Side-chain changes in a nanobody modelled against an archaeal single-stranded DNA-binding protein

The starting design is a 113-residue nanobody that sits against the β-strands and adjoining loops of a single-stranded DNA-binding protein from Euryarchaeota. Nothing here is measured: every structure and every effect on binding is a prediction.

Target sequence: MTLQKLSLADCIRNLKEGINDFYVEVEVLNVERRMITSKGNIFVRALIKEGDTIATLVVWSSVKNTKNIEVIERNPARIRIIRPIKPSEWGTKDYNVDIWAHENITKIEEI

Starting nanobody: EVQLVESGGGVVQPGGSLRLSCVASRIDFRRSVMAWYRQTPGNQRDWLATITTSGKTVYADSVKGRFTVSRDNAKNTVYLQMNSLRPEDTALYYCRDFWGNYWGQGTLVTVSS

Predicted structure:
């Protein structure tokens, strides 16, 4: 199965609940220090860009599978985000979050 | 409560310059990613420039080389220096706390001969 590549702008416009079978390639501009919840969930917020589209990516996982977290924390210049997730209403209430990534659904690769 | 207040807009001739300011209150400014946008009537807000917590700057192609974003963390202020202004730069200019998703009310820039 070959996933379609979308632009970052199209990705944000087309994210839906459920499975998003596409990928984007983006520049990483800023990666914040990880945050850890009391239950051990890990969150890393990053600023990403493609062309004139700028967006917030939040990468999150439980403690047992941190491969995406480890990729983003290397401060890569460019990444591929495979099967991004639409942020829930809970995650966007007080924050700008355009794209979520989670270890069980999303794969982040340095490119 | 968070407030972002833009200032420095006005009427200038083509080729002129303006410096916009945005003063932030009640945010952790040193950890904020600050951005400038502009909006013309009937259109969505267009991203122009961003300055990260470390001072790295990134620009939209349409303003690269003409606009410069900077920040003064001691004054909780982000600036937009606009040079070589053109009539198409006429717009309402907004600053944004990108992480907190807060916006100012905007300052109007009019470029006309």
């Amino acid at each position: 199965m070959t996933l379609q590549k979308l632009s970052l702008a199209d990705c944000i416009r087309n994210l839906k609940e459920g499975i998003n079978d596409f990928y984007v390639e983006v520049e990483v501009l800023n990666v914040e220090r990880r945050m850890i919840t009391s239950k051990g969930n890990i969150f890393v917020r990053a600023l990403i860009k493609e062309g004139d589209t700028i967006a917030t990516l939040v990468v999150w996982s439980s403690v047992k599978n941190t491969k995406n977290i480890e990729v983003i924390e290397r401060n890569p210049a460019r990444i591929r985000i495979i099967r991004p997730i639409k942020p829930s209403e809970w995650g966007t209430k007080d924050y700008n979050v355009d794209i979520w990534a989670h270890e069980n659904i999303t794969k982040i690769e340095e490119i | 409560e968070v407030q972002l207040v833009e200032s420095g807009g006005g009427v200038v001739q083509p080729g002129g310059s303006l410096r916009l300011s945005c003063v932030a209150s009640r945010i952790d400014f040193r950890r904020s990613v600050m951005a400038w946008y502009r909006q013309t009537p009937g259109n969505q807000r267009d991203w122009l420039a961003t300055i990260t917590t470390s001072g790295k700057t990134v620009y939209a192609d349409s303003v690269k080389g003409r606009f410069t974003v900077s920040r003064d963390n001691a004054k909780n202020t982000v600036y937009l220096q606009m040079n070589s202004l053109r009539p198409e730069d006429t717009a309402l200019y907004y600053c944004r706390d990108f992480w907190g998703n807060y916006w100012g009310q905007g300052t109007l820039v009019t470029v006309s001969s």

Numbering runs sequentially along each chain, without an antibody scheme, and mutations always refer to the binder. In CDR3, Phe98 lies against target Leu47, Ile54, Ala55 and Thr56, while Trp99 covers target Glu32, Arg45, Leu47 and Thr56 and donates a hydrogen bond to Glu32. Both use their backbones to hydrogen-bond with target Asn96, which the binder's Arg96 and Asn101 also contact. Framework Trp47 rests on target Lys49, Asp52 and Ile54, and Val58 of CDR2 on target Leu29 and Lys49.

From what the model says, K56Y/W99H likely diminishes binding greatly. Lys56 only grazes target Val28 and Leu29, whereas Trp99 fills a broad patch that the smaller, more polar histidine may cover poorly. The variant has no reliable placement, so this explanation is an inference, and the starting design is kept.

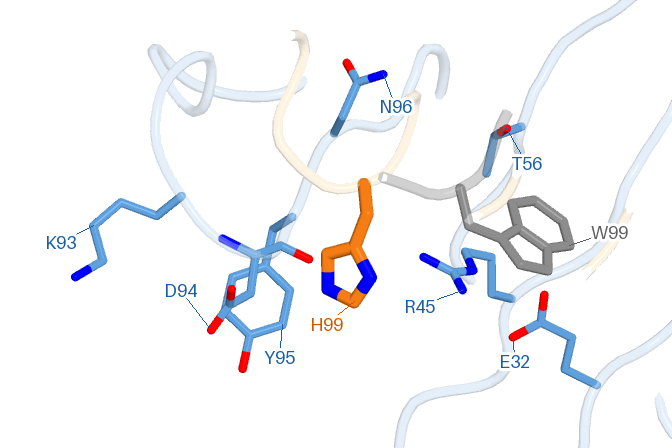
W99H is shown with target Glu32, Arg45, Thr56 and Lys93 to Asn96, with the old side chain gray, the new one orange and target residues blue. Dashes in these pictures mark polar contacts in a single prediction; the text goes by what most predictions agree on, which may be fewer bonds.

In terms of binding the target, V33P/N101G presumably makes the binder far superior to the starting design. In CDR1, Val33 only brushes target Leu47, but proline settles against both Leu47 and Asn30. Glycine gives up most of the contact with target Asn96. CDR2 also engages differently: Thr52 reaches target Leu29 and Thr53 hydrogen-bonds to target Asn30, while Thr50 and Asp61 lose their contacts with target Ile54 and Asp52, respectively. The rigid proline ring may help seat the neighbouring loop. Both mutations are carried forward.

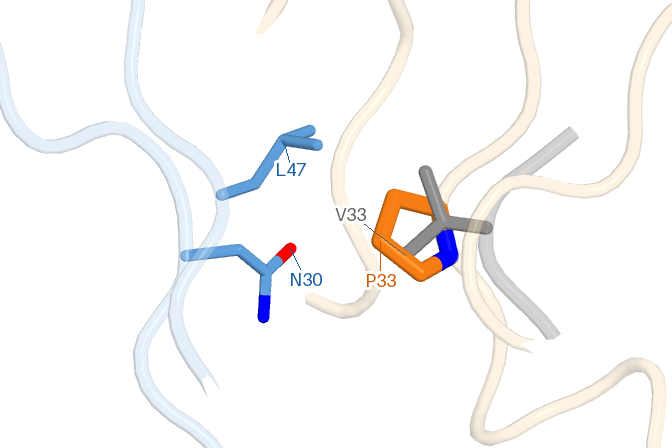
V33P is shown beside target Asn30 and Leu47.

The prediction for P33V/F98Y is that the binder holds the target much worse. Tyrosine keeps the phenylalanine's contacts, but valine draws back from target Asn30 and Leu47, and the newly formed contacts of Thr52 and Thr53 disappear. Trp99 regains a hydrogen bond to target Glu32, apparently without compensating. The contacts point toward the loss of proline, and neither mutation is kept.

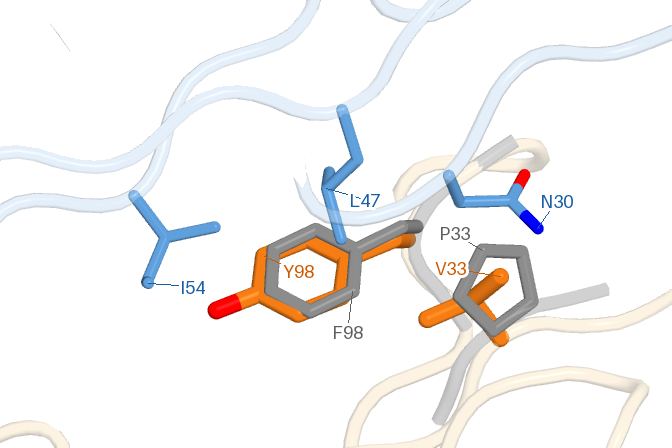
F98Y and P33V are shown with target Asn30, Leu47 and Ile54.

Introduced into the best design so far, G100K/G101R is expected to be a roughly neutral change for binding. Both glycines make only faint contact with target Asn96. Lysine now reaches target Tyr95, and arginine runs along the target from Thr92 to Asn96, hydrogen-bonding to the Thr92 backbone, while Trp99 loses target Leu47. The cost of ordering and desolvating two long, charged side chains may cancel the added contact. The glycines stay.

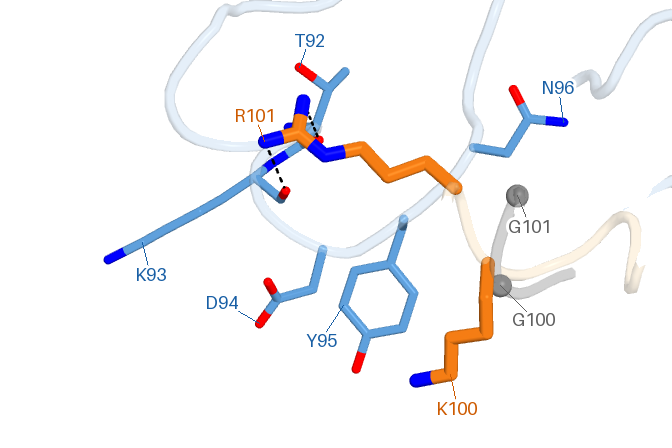
G101R and G100K are shown with target Thr92 to Asn96.

Put simply, F98Y/G101L is predicted to make this binder stick more tightly. Tyr98 retains the contacts with target Leu47 and Ile54 and the backbone hydrogen bond to target Asn96. Leucine lies across target Asp94, Tyr95 and Asn96, plausibly covering the loop without the cost of burying a charge. Trp99 again loses target Leu47. The two contributions cannot be separated, and the pair becomes part of the best design so far.

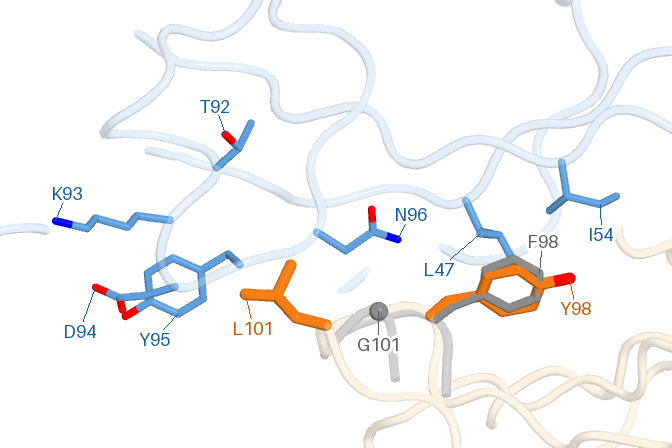
F98Y and G101L are shown with target Leu47, Ile54 and Thr92 to Asn96.

According to the model, P33V/T57Q likely weakens binding severely. Neither threonine nor glutamine at position 57 makes a lasting contact. Valine once more withdraws from target Asn30 and Leu47, Thr52 loses target Leu29, and Thr53 loses its backbone hydrogen bond to Asn30. The same pattern with a different partner mutation strengthens the inference that proline supports CDR2, and Pro33 is retained.

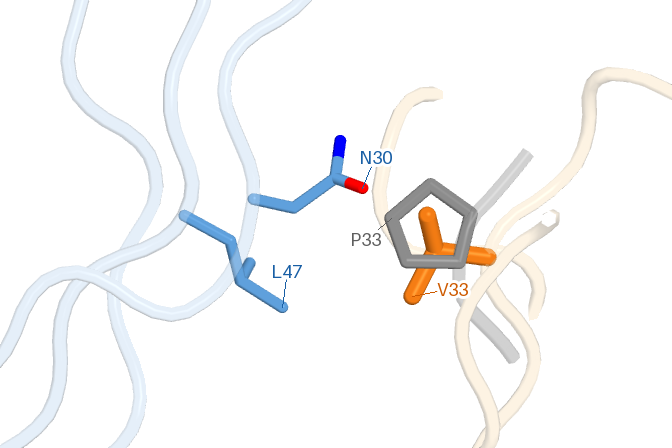
P33V is shown next to target Asn30 and Leu47.

For binding the target, R31D/Y98D presumably leaves the binder far inferior to the best design so far. Replacing Arg31 removes a positive charge from near target Arg33, although the aspartate finds no steady partner. Asp98 keeps the backbone hydrogen bond and still touches target Leu47, but no longer reaches Ile54. A short carboxylate is a poor match for these greasy side chains, which probably outweighs any relief of repulsion. The pair is discarded.

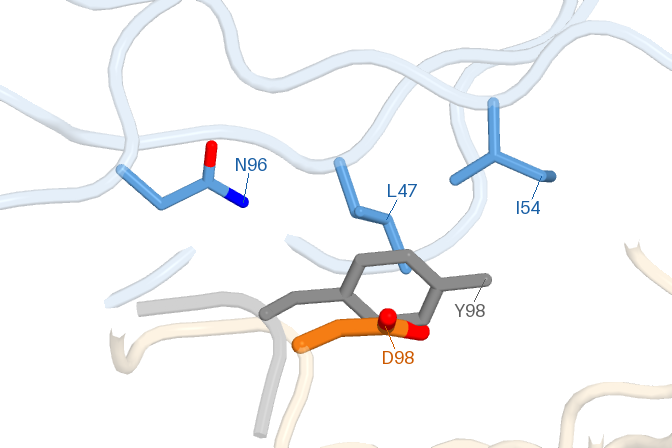
Y98D is shown with target Leu47, Ile54 and Asn96.

In the computed complex, T52I/Y98D makes the nanobody bind much worse. Ile52 keeps target Asn30 but loses Leu29, and Pro33 and Thr53 both come away from Asn30. Asp98 makes backbone hydrogen bonds to target Thr56 and Asn96 while leaving Leu47 and Ile54 altogether. Framework Ala60 and Asp61 return to target Asp52, which suggests that the binder has tilted. Neither change is adopted.

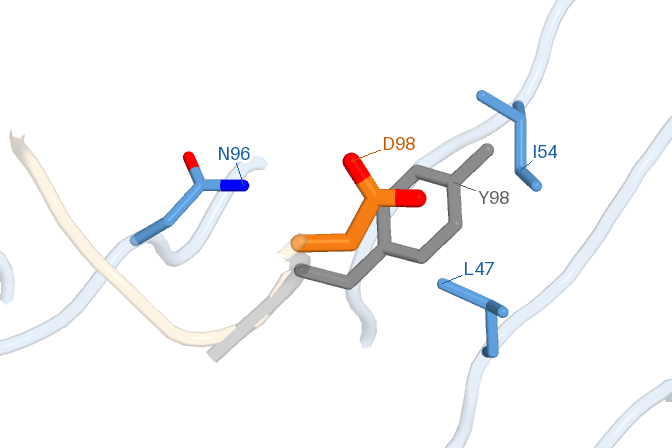
Y98D is shown among target Leu47, Ile54 and Asn96.

Introduced together, T52E/Y98D is a major predicted setback for binding. The model cannot settle on a placement for this variant. Both mutations bring negative charge to positions that had rested on nonpolar side chains, target Leu29 for Thr52 and target Leu47 and Ile54 for Tyr98, so poor solvation is a likely cause. The best design so far stands.

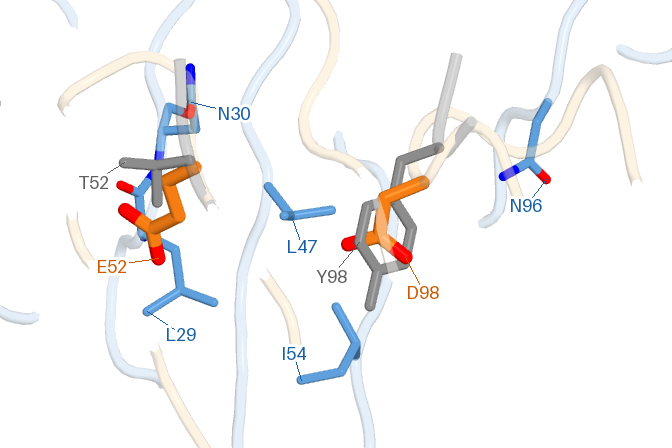
Y98D and T52E are laid onto the earlier design's pose, with target Leu29, Asn30, Leu47, Ile54 and Asn96.

In short, Y98F/G100R should make this binder stick far less tightly, by the model's account. Phenylalanine preserves the tyrosine's contacts and adds a backbone hydrogen bond to target Thr56, and arginine reaches target Tyr95 where glycine offered almost nothing. These contacts do not explain the decline, particularly as Phe98 served in an earlier best design. The pair is not kept.

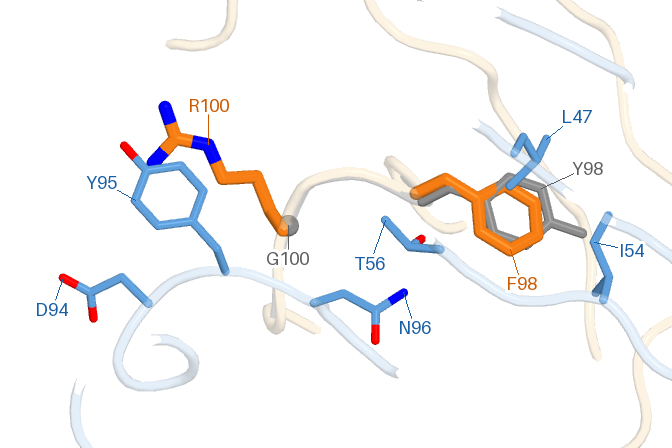
Y98F and G100R are shown with target Leu47, Ile54, Thr56 and Asp94 to Asn96.

The model indicates that R96E/W99I likely diminishes binding sharply, and it yields no dependable complex. The binder's Arg96 is by now only lightly in contact with target Asn96, though reversing its charge could still matter. Trp99 spans target Glu32, Arg45, Ala46 and Thr56, and a branched aliphatic side chain probably cannot replace its flat indole. Both original residues remain.

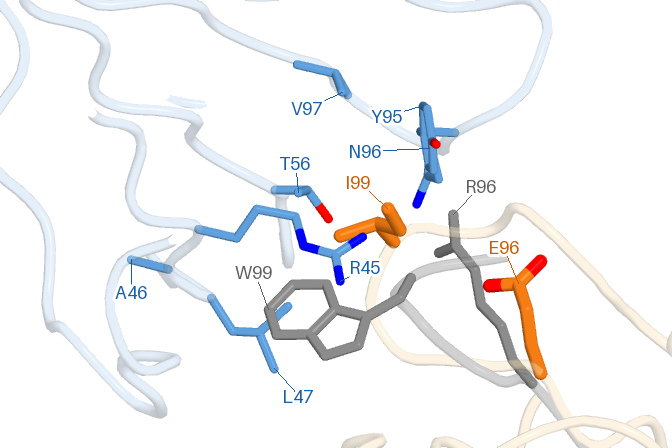
W99I and R96E are laid onto the earlier design's pose, with target Arg45 to Leu47, Thr56 and Tyr95 to Val97.

As a ligand for the target, the binder carrying W99A/G100H is presumably far inferior to the best design so far. Alanine removes the entire indole, and histidine at position 100, where glycine scarcely meets target Asn96, does not make up for it. With no credible pose to inspect, the emptied tryptophan site is only the likeliest explanation. This design is set aside.

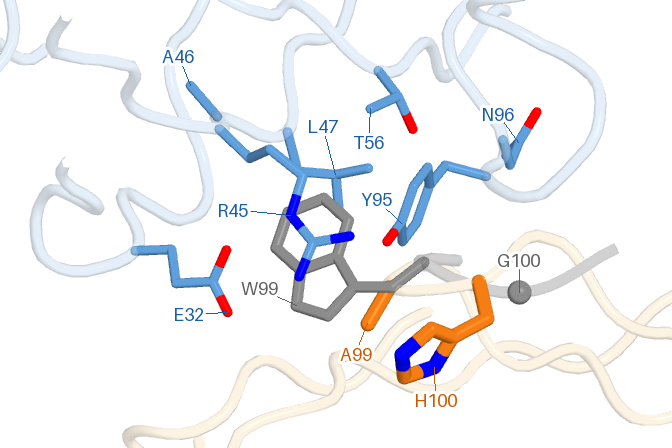
W99A and G100H are laid onto the earlier design's pose, with target Glu32, Arg45 to Leu47, Thr56, Tyr95 and Asn96.

As modelled, Y98V/L101A makes the nanobody bind worse. Valine holds target Leu47 but loses Ile54 and the backbone hydrogen bond to target Asn96. Alanine keeps only Asn96 of the three loop residues that leucine covers. Trp99 also leaves target Thr56 and gains a backbone hydrogen bond to target Arg45. Both replacements seem too short to cover their patches, and neither is carried forward.

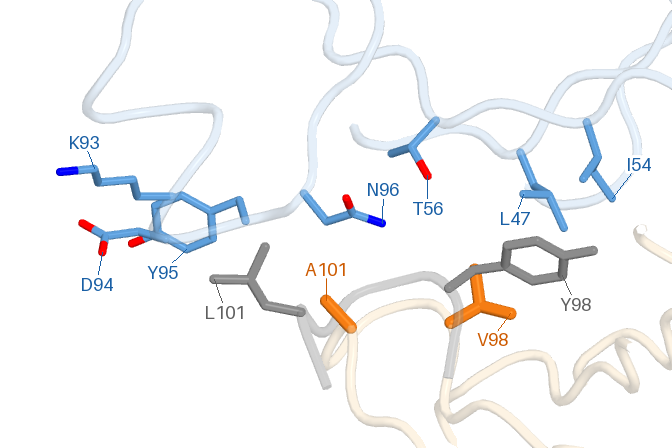
L101A and Y98V are shown with target Leu47, Ile54, Thr56 and Lys93 to Asn96.

Introduced into this binder, P33W/L101Q is expected to be a severe setback for binding, with no trustworthy arrangement of the two chains. Tryptophan may be too bulky for the space that proline occupies against target Asn30 and Leu47, while glutamine puts a polar amide where leucine covers target Asp94 to Asn96. Pro33 and Leu101 stay.

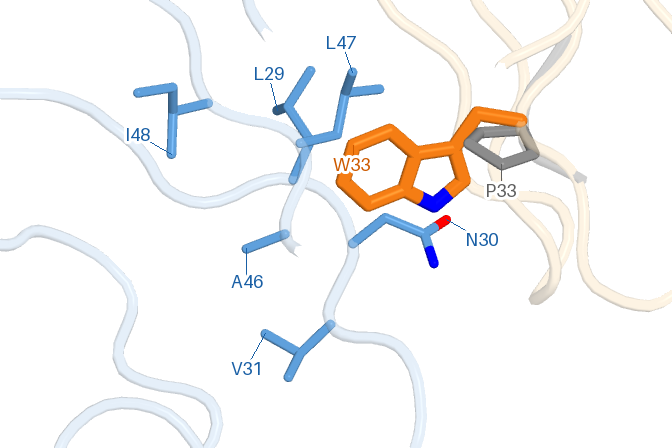
P33W is laid onto the earlier design's pose, with target Leu29 to Val31 and Ala46 to Ile48.

Put plainly, T52Y/W99I is predicted to make this binder stick much less tightly. Tyrosine could crowd target Leu29 and Asn30, where the small threonine fits, and isoleucine again removes the indole from the patch around target Arg45. The model finds no convincing pose that could tell these possibilities apart, and the pair is dropped.

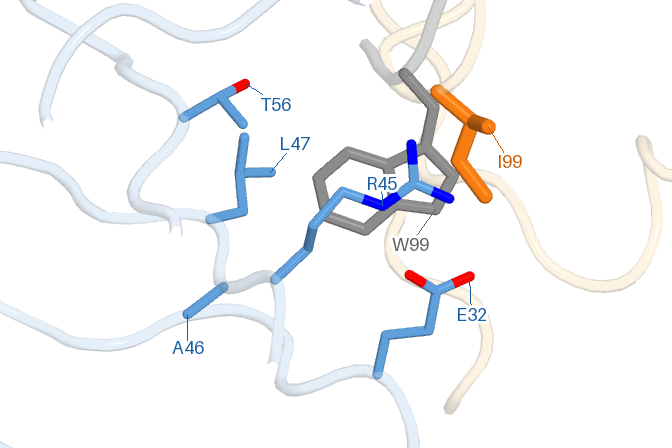
W99I is laid onto the earlier design's pose, with target Glu32, Arg45 to Leu47 and Thr56.

From the model, W99E/G100A likely reduces binding greatly, and the binder's position again becomes uncertain. Alanine adds just a methyl group near target Asn96. Glutamate might in principle pair with target Arg45, but it would also approach target Glu32 and forfeit the ring surface, so charge seems no substitute for the indole. The best design so far is unchanged.

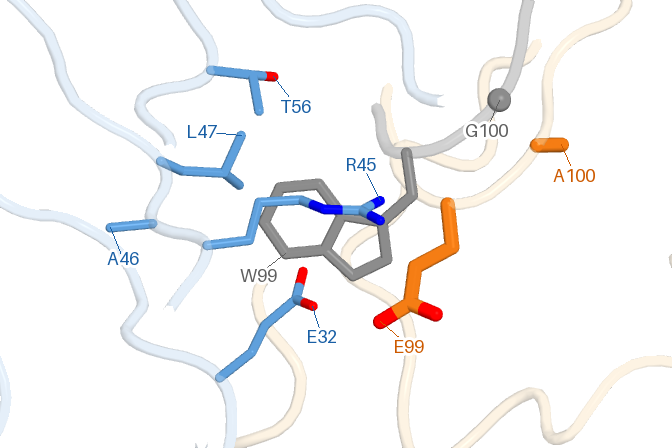
W99E and G100A are shown with target Glu32, Arg45 to Leu47 and Thr56.

With respect to binding, P33Y/Y98D presumably makes the binder far inferior to the best design so far. No reliable complex emerges. Both positions contact target Leu47, which would now face a bulky phenol in place of proline and a carboxylate in place of an aromatic ring. Either could be disruptive, and neither is retained.

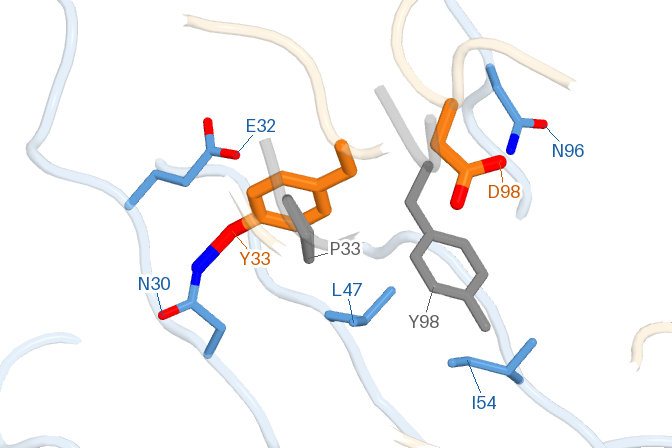
P33Y and Y98D are shown with target Asn30, Glu32, Leu47, Ile54 and Asn96.

The computed effect of T50G/V58F is that the nanobody binds worse. Glycine removes the light contacts of Thr50 with target Leu29, Leu47 and Ile54. Phe58 keeps the valine's contacts with target Leu29 and Lys49 and extends to Ile54, while Trp99 recovers target Leu47. The contacts alone do not account for the loss, though glycine may loosen the binder's strand. Thr50 and Val58 are kept.

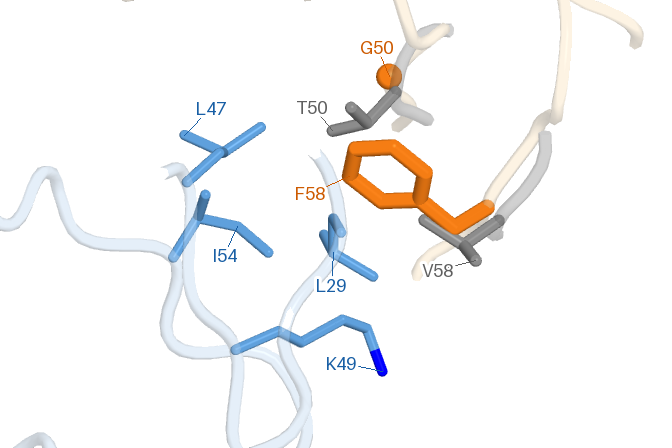
V58F and T50G are shown with target Leu29, Leu47, Lys49 and Ile54.

Introduced into the best design so far, Y98H/G100R is a predicted improvement for binding. Histidine keeps a ring against target Leu47 and Ile54 and makes backbone hydrogen bonds to both Thr56 and Asn96 of the target. Arginine lies against target Tyr95 and hydrogen-bonds to the Asp94 backbone, and Trp99 regains target Leu47. This design differs from the Y98F/G100R design only at position 98, so histidine is strongly preferred to phenylalanine when Arg100 is present. The smaller ring may let the loop seat so that arginine can form its hydrogen bond. Both mutations are adopted.

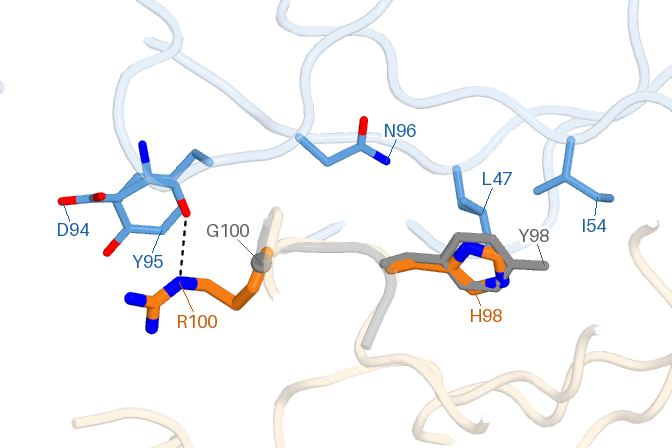
Y98H and G100R are shown with target Leu47, Ile54 and Asp94 to Asn96.

This last design is the best overall. It differs from the start by V33P/F98H/G100R/N101L, has a confidently modelled interface, and is predicted to bind far better.

Final nanobody: EVQLVESGGGVVQPGGSLRLSCVASRIDFRRSPMAWYRQTPGNQRDWLATITTSGKTVYADSVKGRFTVSRDNAKNTVYLQMNSLRPEDTALYYCRDHWRLYWGQGTLVTVSS

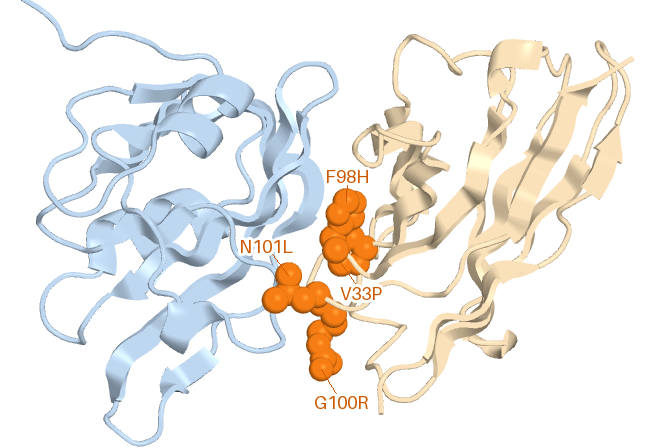
The whole final complex is shown with the target pale blue, the binder pale orange and the side chains that differ from the start as orange spheres.

For this target, the predictions favor an interface built around CDR3. Position 99 calls for tryptophan, spread over target Glu32, Arg45, Ala46, Leu47 and Thr56 and paired through its backbone with target Asn96. Every design that replaces it fares far worse, although each carries a second mutation. Position 98 suits a ring against target Leu47 and Ile54, with histidine favored when arginine occupies position 100. Arg100 and Leu101 then cover the target loop from Asp94 to Asn96.

Alongside CDR3, the predictions favor a compact proline at position 33 and threonines at 52 and 53 to hold target Leu29 and Asn30. Val58 and Trp47, which is never varied, complete the surface around target Lys49. They disfavor aspartate or valine at 98, valine or large aromatic residues at 33, and larger or charged residues at 52. Added contacts do not by themselves bring better predicted binding, so neighbouring CDR3 mutations are best judged in combination.